# Antibody mutations against a bacterial 6-O-methylguanine DNA methyltransferase domain

The target is a bacterial 6-O-methylguanine DNA methyltransferase, DNA binding domain protein.

Target sequence: MKNKKDNIFEEIYKIVKKIPCGKVATYGQIAIMIGNPRLSRVVGYAMSSCPYKDVPCHRVVNRFGELAKTFGENGSEEQKIRLENEEVYVEESGCVDLKEYIWNGK

Starting antibody Fv, with the heavy and light chains each numbered sequentially: VH: EVQLVQSGAEVKKPGESLKISCKGSGYTFVHYYIGWVRQMPGKGLEWMGIIDPDDGDIRYSPSFQGQVTISADKSITTAYLQWSSLKASDTAMYYCARLDQFEFDMYWGQGTLVTVSS VL: DIVMTQTPLSSPVTLGQPASISCRSSQSLDENYGFIFLSWLQQRPGQPPRLLIYDLSSRFSGVPDRFSGSGAGTDFTLKISRVEAEDVGVYYCMQDTHDPYTFGGGTKVEIK

The predicted pose of the binder on its target:
């Protein structure tokens, strides 16, 4: 029997799979799309725990465009490399410009 | 390195005003909440309120609503706790704390001792 | 406001022995798909508090693995597997599931 955490993570991963290469989404955006805007921290746990190589969890950032501290083995540096390989520029501040890169949800 | 440096200890009389400060450094100030916590002598911790320095939104704990003013000046990366008229019962240690909601963490200032006596 | 009740108020412990601190909330904190936003703080004598455990069981950076958090519903526990001299202080649980955030009353750990 799967616990509540496993069920919500799979819903989150279904949405994250839709984020196009070259775009990003915020934790809050994903939380709203699963029907509960208070779940941003749960979305964060799903990103850091993601077991799937084909789910682009590196494309999820916070509401300021900041990369995650605990992404992969190398934290935000690993996420930065993946984003830059998709032509998403990470500023020296460690942020992505959401005005340029935010996914519209479709 | 994340640091929260609070203003120095204060000795005041009842009825006086006071504004104490908490200066953040080593991080992007507007990306984190600042909370204020009271610890009365020999007692536990109490949340007083939390400010989002990005938009100035403040969430006071009910027992502190109307008793203190929390504010921030993001241009100098400083949060404030302010009384218009101190009471002897305001004697306590006051801490500021930085809070992150996304990858939860918490860093504390060193505390500001406020003594209010006749 | 959610009331957080800690027991015991004081826990004298022999060095090297385990300690267990309980925290009970006035209502369930199981409102986020099995995630529980409950923290444990340590306040050593004369020092500000510091974060030990967040989100029920996650250790904060630099916290030794002898500290562990667990619980469900309204009942939560901090365990110290082997108490060391540096563990003397007051421990607080804190919930950030509901506004306002609230602390437990504290548990003093001391060496006997």
């Amino acid at each position: 029997m799967k616990n509540k955490k496993d069920n919500i993570f799979e819903e989150i991963y279904k949405i994250v799979k839709k984020i196009p290469c070259g775009k990003v989404a915020t934790y809050g955006q994903i939380a709203i799309m699963i029907g509960n805007p208070r779940l941003s921290r749960v979305v964060g746990y799903a990103m850091s725990s993601c077991p799937y190589k084909d789910v682009p969890c590196h494309r999820v950032v916070n509401r300021f465009g900041e990369l995650a501290k605990t992404f992969g083995e190398n934290g935000s540096e690993e996420q930065k490399i993946r984003l830059e390989n998709e032509e998403v520029y990470v500023e020296e501040s460690g942020c992505v410009d959401l005005k340029e890169y935010i996914w519209n949800g479709k | 390195e994340v640091q929260l440096v609070q203003s120095g200890a204060e000795v005041k009389k009842p009825g006086e005003s006071l504004k104490i400060s908490c200066k953040g450094s080593g991080y992007t100030f507007v990306h984190y909440y600042i909370g204020w916590v009271r610890q009365m002598p020999g007692k536990g911790l109490e949340w007083m309120g939390i400010i989002d320095p990005d938009d100035g939104d403040i969430r006071y704990s009910p027992s502190f609503q109307g008793q203190v003013t929390i504010s921030a000046d993001k241009s100098i990366t400083t949060a404030y706790l302010q009384w218009s008229s101190l009471k002897a019962s305001d004697t306590a240690m006051y801490y500021c704390a930085r809070l992150d909601q996304f990858e939860f963490d918490m860093y504390w200032g060193q505390g500001t001792l406020v003594t209010v006596s006749s | 406001d959610i009331v957080m009740t800690q027991t015991p108020l004081s826990s004298p412990v022999t060095l090297g022995q385990p300690a267990s601190i309980s925290c009970r909330s006035s209502q369930s904190l199981d409102e986020n798909y099995g995630f529980i936003f409950l923290s444990w703080l340590q306040q050593r004598p004369g020092q500000p508090p510091r974060l030990l455990i967040y989100d029920l069981s996650s250790r904060f950076s630099g916290v030794p693995d002898r500290f562990s958090g667990s619980g469900a519903g309204t009942d939560f526990t901090l365990k110290i597997s082997r108490v060391e001299a540096e563990d003397v202080g007051v421990y607080y649980c804190m919930q950030d599931t509901h506004d306002p955030y609230t602390f437990g009353g504290g548990t003093k750990v001391e060496i006997k």

All structures and changes in binding described here are computer predictions rather than laboratory measurements.

## The two CDR1 loops

Problem: Light Phe37, in CDR1, rests against target Arg41. What does light Phe37Ser do?

Solution: Predicted binding is much weaker, and the starting design remains the baseline. The mutant cannot be placed reliably on the target, so its contacts are unknown. Serine is probably too small to replace the ring against the long arginine side chain.

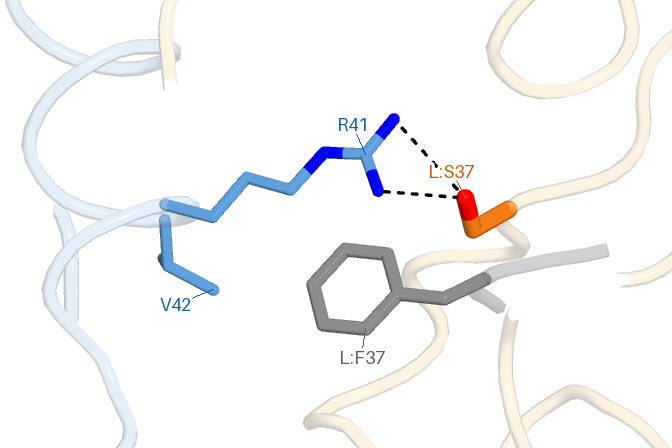
Light Phe37Ser, with the old side chain in gray, the new one in orange, and target Arg41 and Val42 in blue. The close-ups each come from a single predicted structure, whose polar contacts are dashed; the text counts only contacts that most of the models share.

Problem: Light Gly34, in the same loop, only grazes target Lys4 and Lys5. How does light Gly34Asp fare?

Solution: Predicted affinity is essentially unchanged, and glycine stays. The aspartate lies against both lysines without forming a salt bridge, while light Tyr33 loses its backbone hydrogen bond to target Lys5. The gain and loss may cancel.

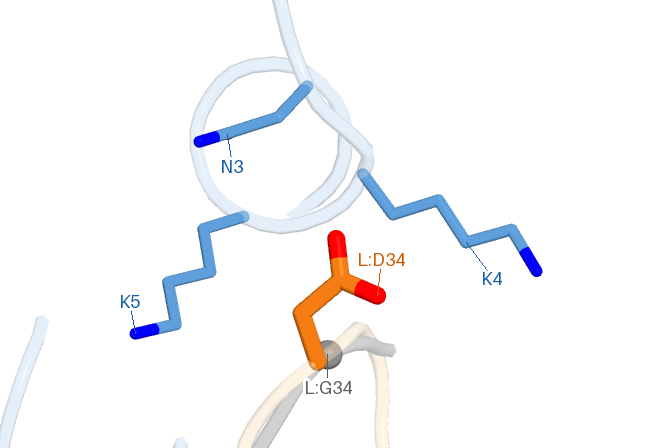
Light Gly34Asp beside target Asn3, Lys4 and Lys5.

Problem: Heavy Val30, in CDR1, makes marginal contact with target Phe64. What follows from heavy Val30Ala?

Solution: The calculation favors this mutant, which becomes the baseline. Alanine's contact with target Phe64 is just as faint, so the contacts do not explain the gain.

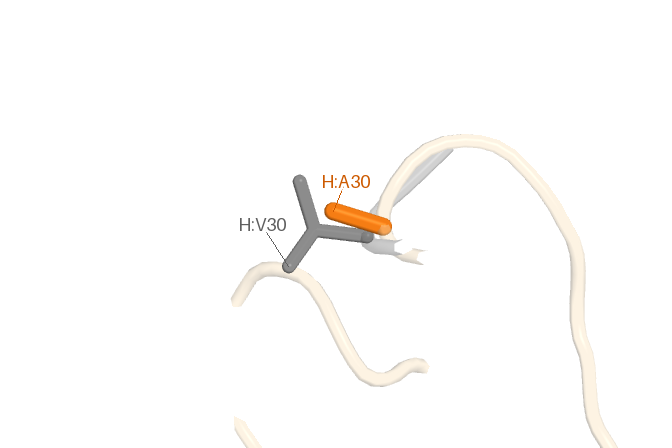
Heavy Val30Ala, with no target residue near enough to draw.

## Around target Arg41 and Lys69

Problem: Heavy Ala30 skims target Phe64, and heavy Phe104, in CDR3, leans on target Arg41. What is the effect of heavy Ala30Val + Phe104Asn?

Solution: Predicted affinity decreases, and neither mutation is kept. Val30 brushes target Arg63 and Phe64, while Asn104 hardly reaches Arg41. Heavy Phe102 moves from target Asn62 and Arg63 to Gly44, heavy Gln101 gains a backbone hydrogen bond to target Arg41, and heavy Asp100 loses its salt bridge to target Lys69. Restoring valine undoes the previous gain, so Asn104 cannot be assigned the blame.

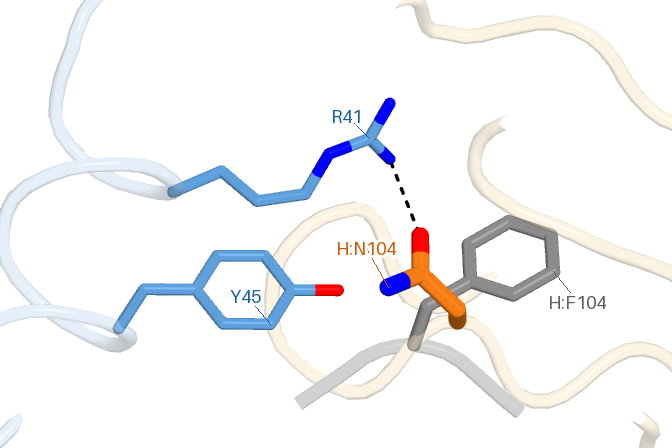
Heavy Phe104Asn near target Arg41 and Tyr45.

Problem: Light Phe37 sits against target Arg41, and light Ser58, in CDR2, just reaches target Tyr45. How does light Phe37Trp + Ser58Asn compare with the baseline?

Solution: Predicted binding is stronger, and both mutations enter the baseline. Trp37 spans target Arg41, Val42 and Tyr45, and Asn58 hydrogen-bonds to that tyrosine. A broader ring and a longer polar side chain plausibly fit this helix better, though their contributions cannot be separated.

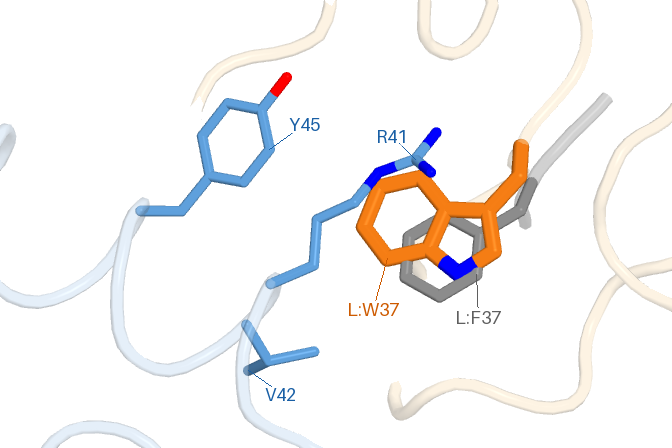
Light Phe37Trp with target Arg41, Val42 and Tyr45.

Problem: Heavy Asp100, in CDR3, forms a salt bridge with target Lys69. What happens with its neutral counterpart, heavy Asp100Asn?

Solution: The mutation is predicted to be harmless but offers no advantage, so aspartate stays. Asn100 has no stable target contact, and heavy Asp105 also loses its bridge to Lys69. A hydrogen bond gained between heavy Tyr32 and that lysine may compensate.

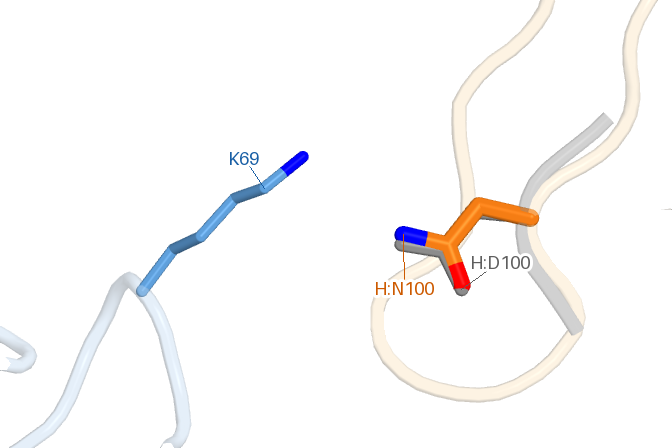
Heavy Asp100Asn and target Lys69.

Problem: Light Trp37 covers target Arg41, Val42 and Tyr45. How does the acidic replacement light Trp37Glu perform?

Solution: It is strongly disfavored by the calculation, and tryptophan is retained. Glutamate lies against target Arg41 and forms a salt bridge with it, but gives up Val42 and Tyr45. Light Asn58 loses its hydrogen bond too. Together with the serine mutant, this suggests that the position needs a broad aromatic surface more than a complementary charge.

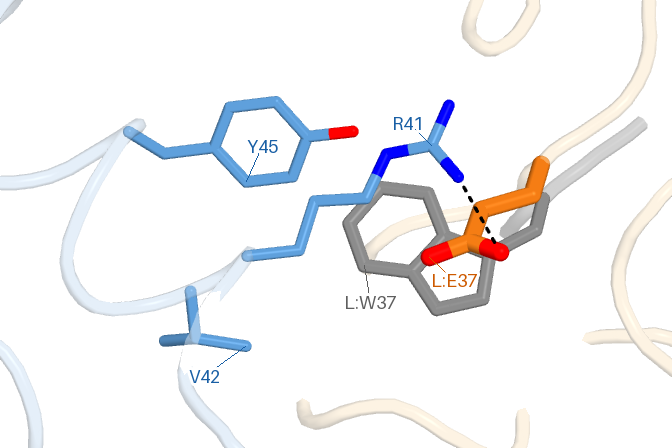
Light Trp37Glu facing target Arg41, Val42 and Tyr45.

Problem: Heavy Arg98, in CDR3, lies near the like charge of target Lys69, while light Tyr33, in CDR1, contacts target Ile8 and Leu39. What comes of heavy Arg98Trp + light Tyr33Trp?

Solution: Predicted affinity decreases sharply, and the baseline stands. Trp98 makes no lasting target contact, and Trp33 keeps the tyrosine's partners. Heavy Asp54 loses its salt bridge to target Arg63, and heavy Glu103 its hydrogen bond to target Thr70. Either bulky ring might disturb the loops, and neither is tested alone.

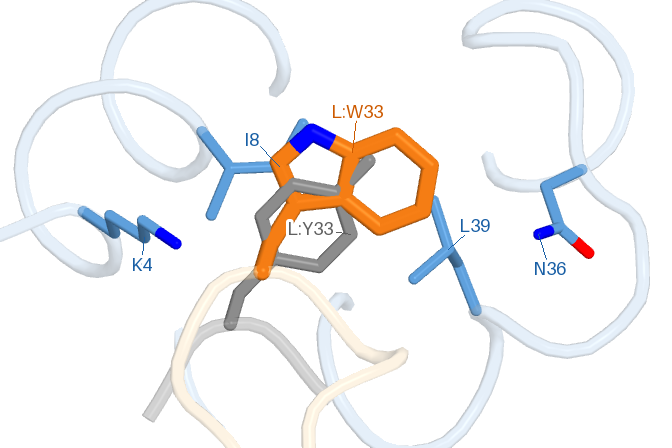
Light Tyr33Trp among target Lys4, Ile8, Asn36 and Leu39.

## Heavy CDR2 and the CDR1 loops

Problem: Heavy Pro53, in CDR2, has no consistent contact with the target. Does heavy Pro53Thr alter predicted binding?

Solution: The calculation is largely indifferent, and proline remains. Threonine finds no regular partner either, which suggests that this position contributes little directly.

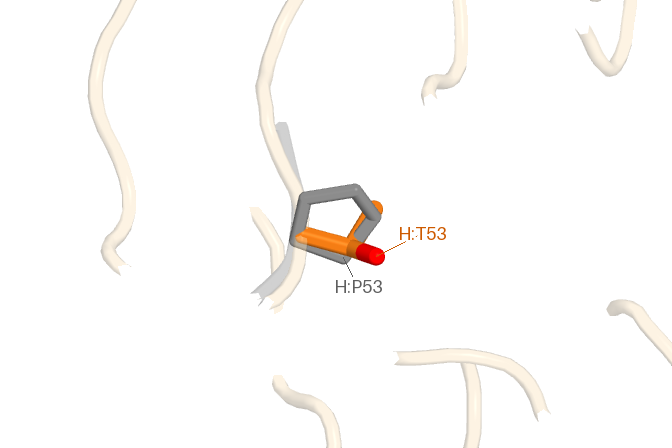
Heavy Pro53Thr, with no target residue within drawing range.

Problem: Its neighbor, heavy Asp52, makes a salt bridge with target Arg63. What does heavy Asp52Gln do?

Solution: Predicted binding stays about level, and the baseline keeps aspartate. Glutamine only brushes target Arg63 and Phe64, while heavy Glu103 gains a backbone hydrogen bond to target Lys69. The lost bridge may be dispensable because heavy Asp54 also pairs with that arginine.

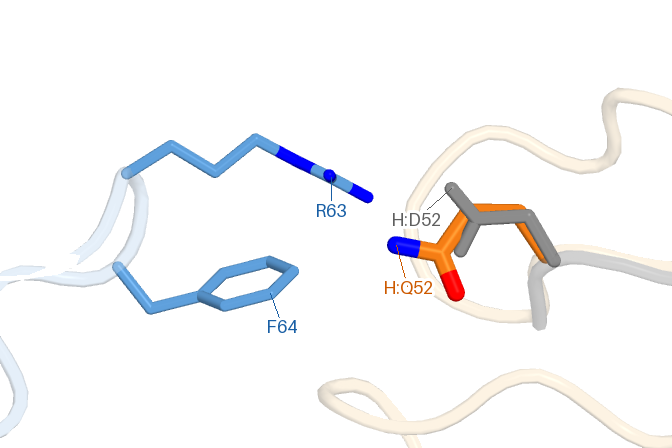
Heavy Asp52Gln next to target Arg63 and Phe64.

Problem: Light Phe35, in CDR1, nestles among target Lys5, Phe9, Val42 and Tyr45. How does light Phe35Met fare?

Solution: It is predicted to be very harmful and is dropped. Methionine still meets target Phe9, Val42 and Tyr45 but loses Lys5, while heavy Glu103 gains a backbone hydrogen bond to target Lys69. A flexible chain probably fills this space between two helices less well than a flat, rigid ring.

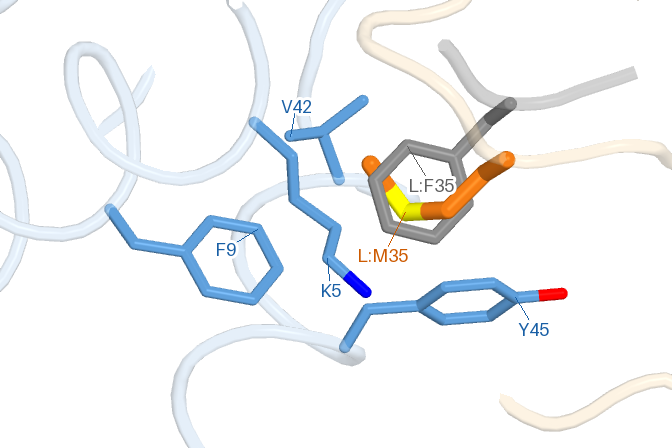
Light Phe35Met amid target Lys5, Phe9, Val42 and Tyr45.

Problem: Light Asp30, also in CDR1, has no persistent target contact in the baseline. What is the effect of light Asp30Ile?

Solution: Predicted binding is weaker, so aspartate stays. Isoleucine likewise lacks a stable partner, but light Trp37 loses contact with target Val42. The effect may be indirect, with a branched, hydrophobic residue altering the shape of the loop.

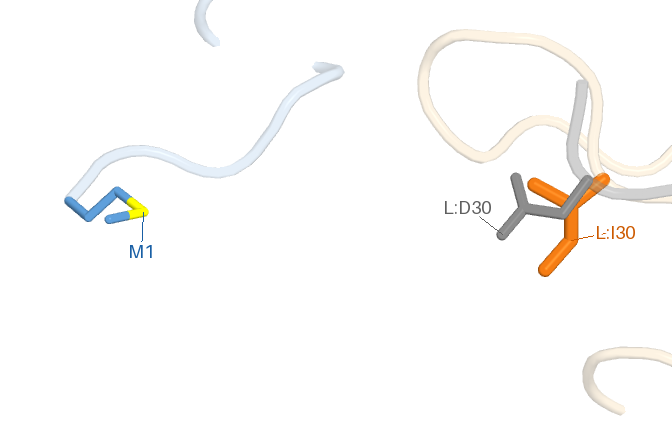
Light Asp30Ile with target Met1.

Problem: Heavy His31, in CDR1, lies against target Phe64 and hydrogen-bonds to target Glu66. What follows from heavy His31Val?

Solution: There is a large decrease in predicted affinity, and histidine is kept. Valine still touches target Phe64 and makes a backbone hydrogen bond to Arg63, but its side chain cannot bond to Glu66. Heavy Asp54 loses its bridge to target Arg63, and heavy Glu103 its packing against target Lys69. Histidine's combination of a ring and a polar group may anchor this region.

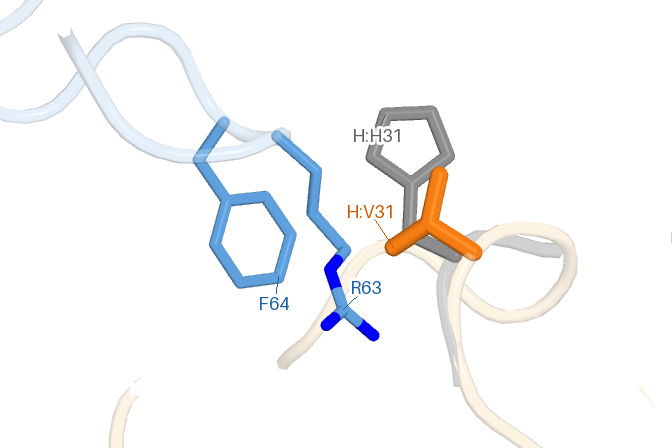
Heavy His31Val near target Arg63 and Phe64, with the old binder overlaid on the new pose.

## Light CDR2 and heavy CDR3

Problem: Light Tyr54, in the framework, grazes target Tyr45. Light Asp55, in CDR2, rests on that tyrosine, hydrogen-bonds to it and forms a salt bridge with target Arg41. How does light Tyr54Ile + Asp55Ile perform?

Solution: The calculation strongly disfavors the pair, leaving the baseline unchanged. Ile54 has no regular contact, and Ile55 retains only the packing against Tyr45. Heavy CDR3 gains contacts with target Arg41 and Thr70 but loses Asn62 and both salt bridges to Lys69. Removing the polar bonds of Asp55 is a likely cause, although Ile54 may contribute.

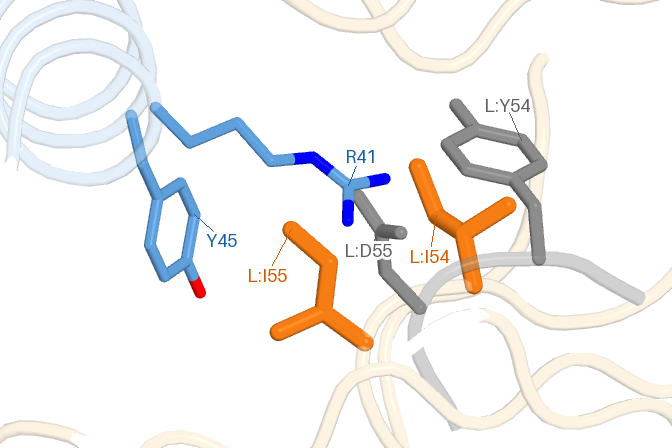
Light Tyr54Ile + Asp55Ile beside target Arg41 and Tyr45.

Problem: Heavy Phe102, in CDR3, lies along target loop residues Asn62, Arg63 and Phe64. What happens with heavy Phe102Gln?

Solution: Predicted affinity increases, and this mutant becomes the baseline. Glutamine settles against target Tyr27 and Ser40 instead, hydrogen-bonding to both the backbone and side chain of the serine. Heavy Glu103 adds a backbone hydrogen bond to target Lys69. The amide probably helps by engaging polar groups that a phenyl ring cannot satisfy.

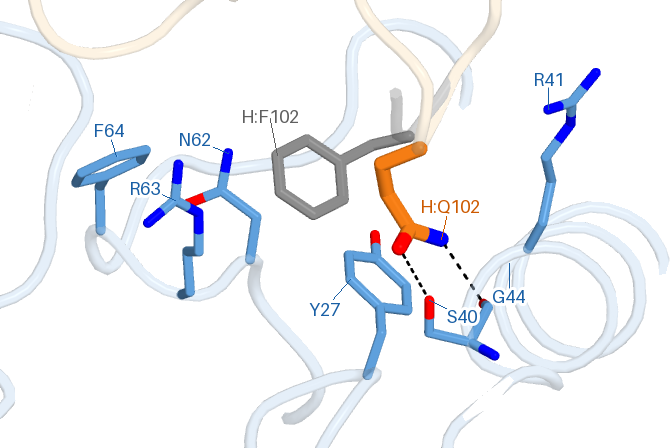
Heavy Phe102Gln with target residues including Tyr27, Ser40, Asn62, Arg63 and Phe64.

Problem: Heavy Phe104 now only skims target Arg41, while light Asp55 bonds to target Arg41 and Tyr45. What comes of heavy Phe104Leu + light Asp55Ser?

Solution: Predicted binding is far weaker, and neither mutation is adopted. Leu104 touches both target residues lightly. Ser55 keeps the Tyr45 contacts but cannot form the salt bridge. Heavy Gln102 loses a hydrogen bond to target Ser40, and heavy Asp100 its bridge to target Lys69, although heavy Arg98 is no longer close to that lysine. Both mutants lacking light Asp55 suggest that its charge matters, but neither isolates it.

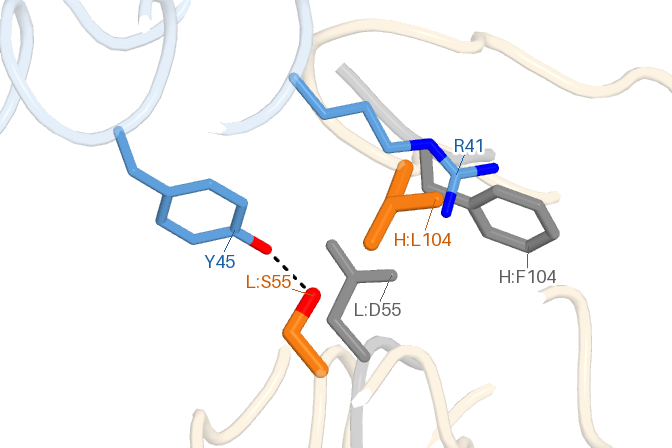
Heavy Phe104Leu + light Asp55Ser around target Arg41 and Tyr45.

## The whole interface

The best design overall carries heavy Val30Ala + Phe102Gln and light Phe37Trp + Ser58Asn. Its predicted binding is far stronger than the starting design's, and its interface is modelled with confidence.

Final sequence: VH: EVQLVQSGAEVKKPGESLKISCKGSGYTFAHYYIGWVRQMPGKGLEWMGIIDPDDGDIRYSPSFQGQVTISADKSITTAYLQWSSLKASDTAMYYCARLDQQEFDMYWGQGTLVTVSS VL: DIVMTQTPLSSPVTLGQPASISCRSSQSLDENYGFIWLSWLQQRPGQPPRLLIYDLSNRFSGVPDRFSGSGAGTDFTLKISRVEAEDVGVYYCMQDTHDPYTFGGGTKVEIK

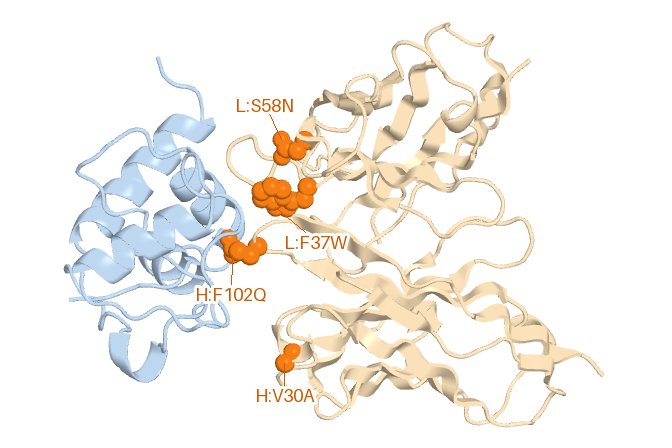
The final complex, with the target in pale blue, the binder in pale orange and the side chains that differ from the start as orange spheres.

On the light chain, the predictions favor aromatic rings against the target's helices: phenylalanine at 35, and tryptophan at 37 together with asparagine at 58. They also support keeping Asp55 opposite target Arg41, and Asp30, which forms a salt bridge with target Lys4 in the final model.

On the heavy chain, they favor a small alanine at 30, histidine at 31 against target Phe64 and Glu66, and a hydrogen-bonding glutamine at 102 facing target Ser40. Heavy positions 52, 53 and 100 each tolerate the one replacement tried, so not every salt bridge appears essential.

The predictions argue against trading the rings at light 35 and 37 for small, flexible or charged side chains, and against putting branched hydrophobic residues at light 30 or heavy 31. They also disfavor the paired tryptophans at heavy 98 and light 33, and both combinations that remove light Asp55.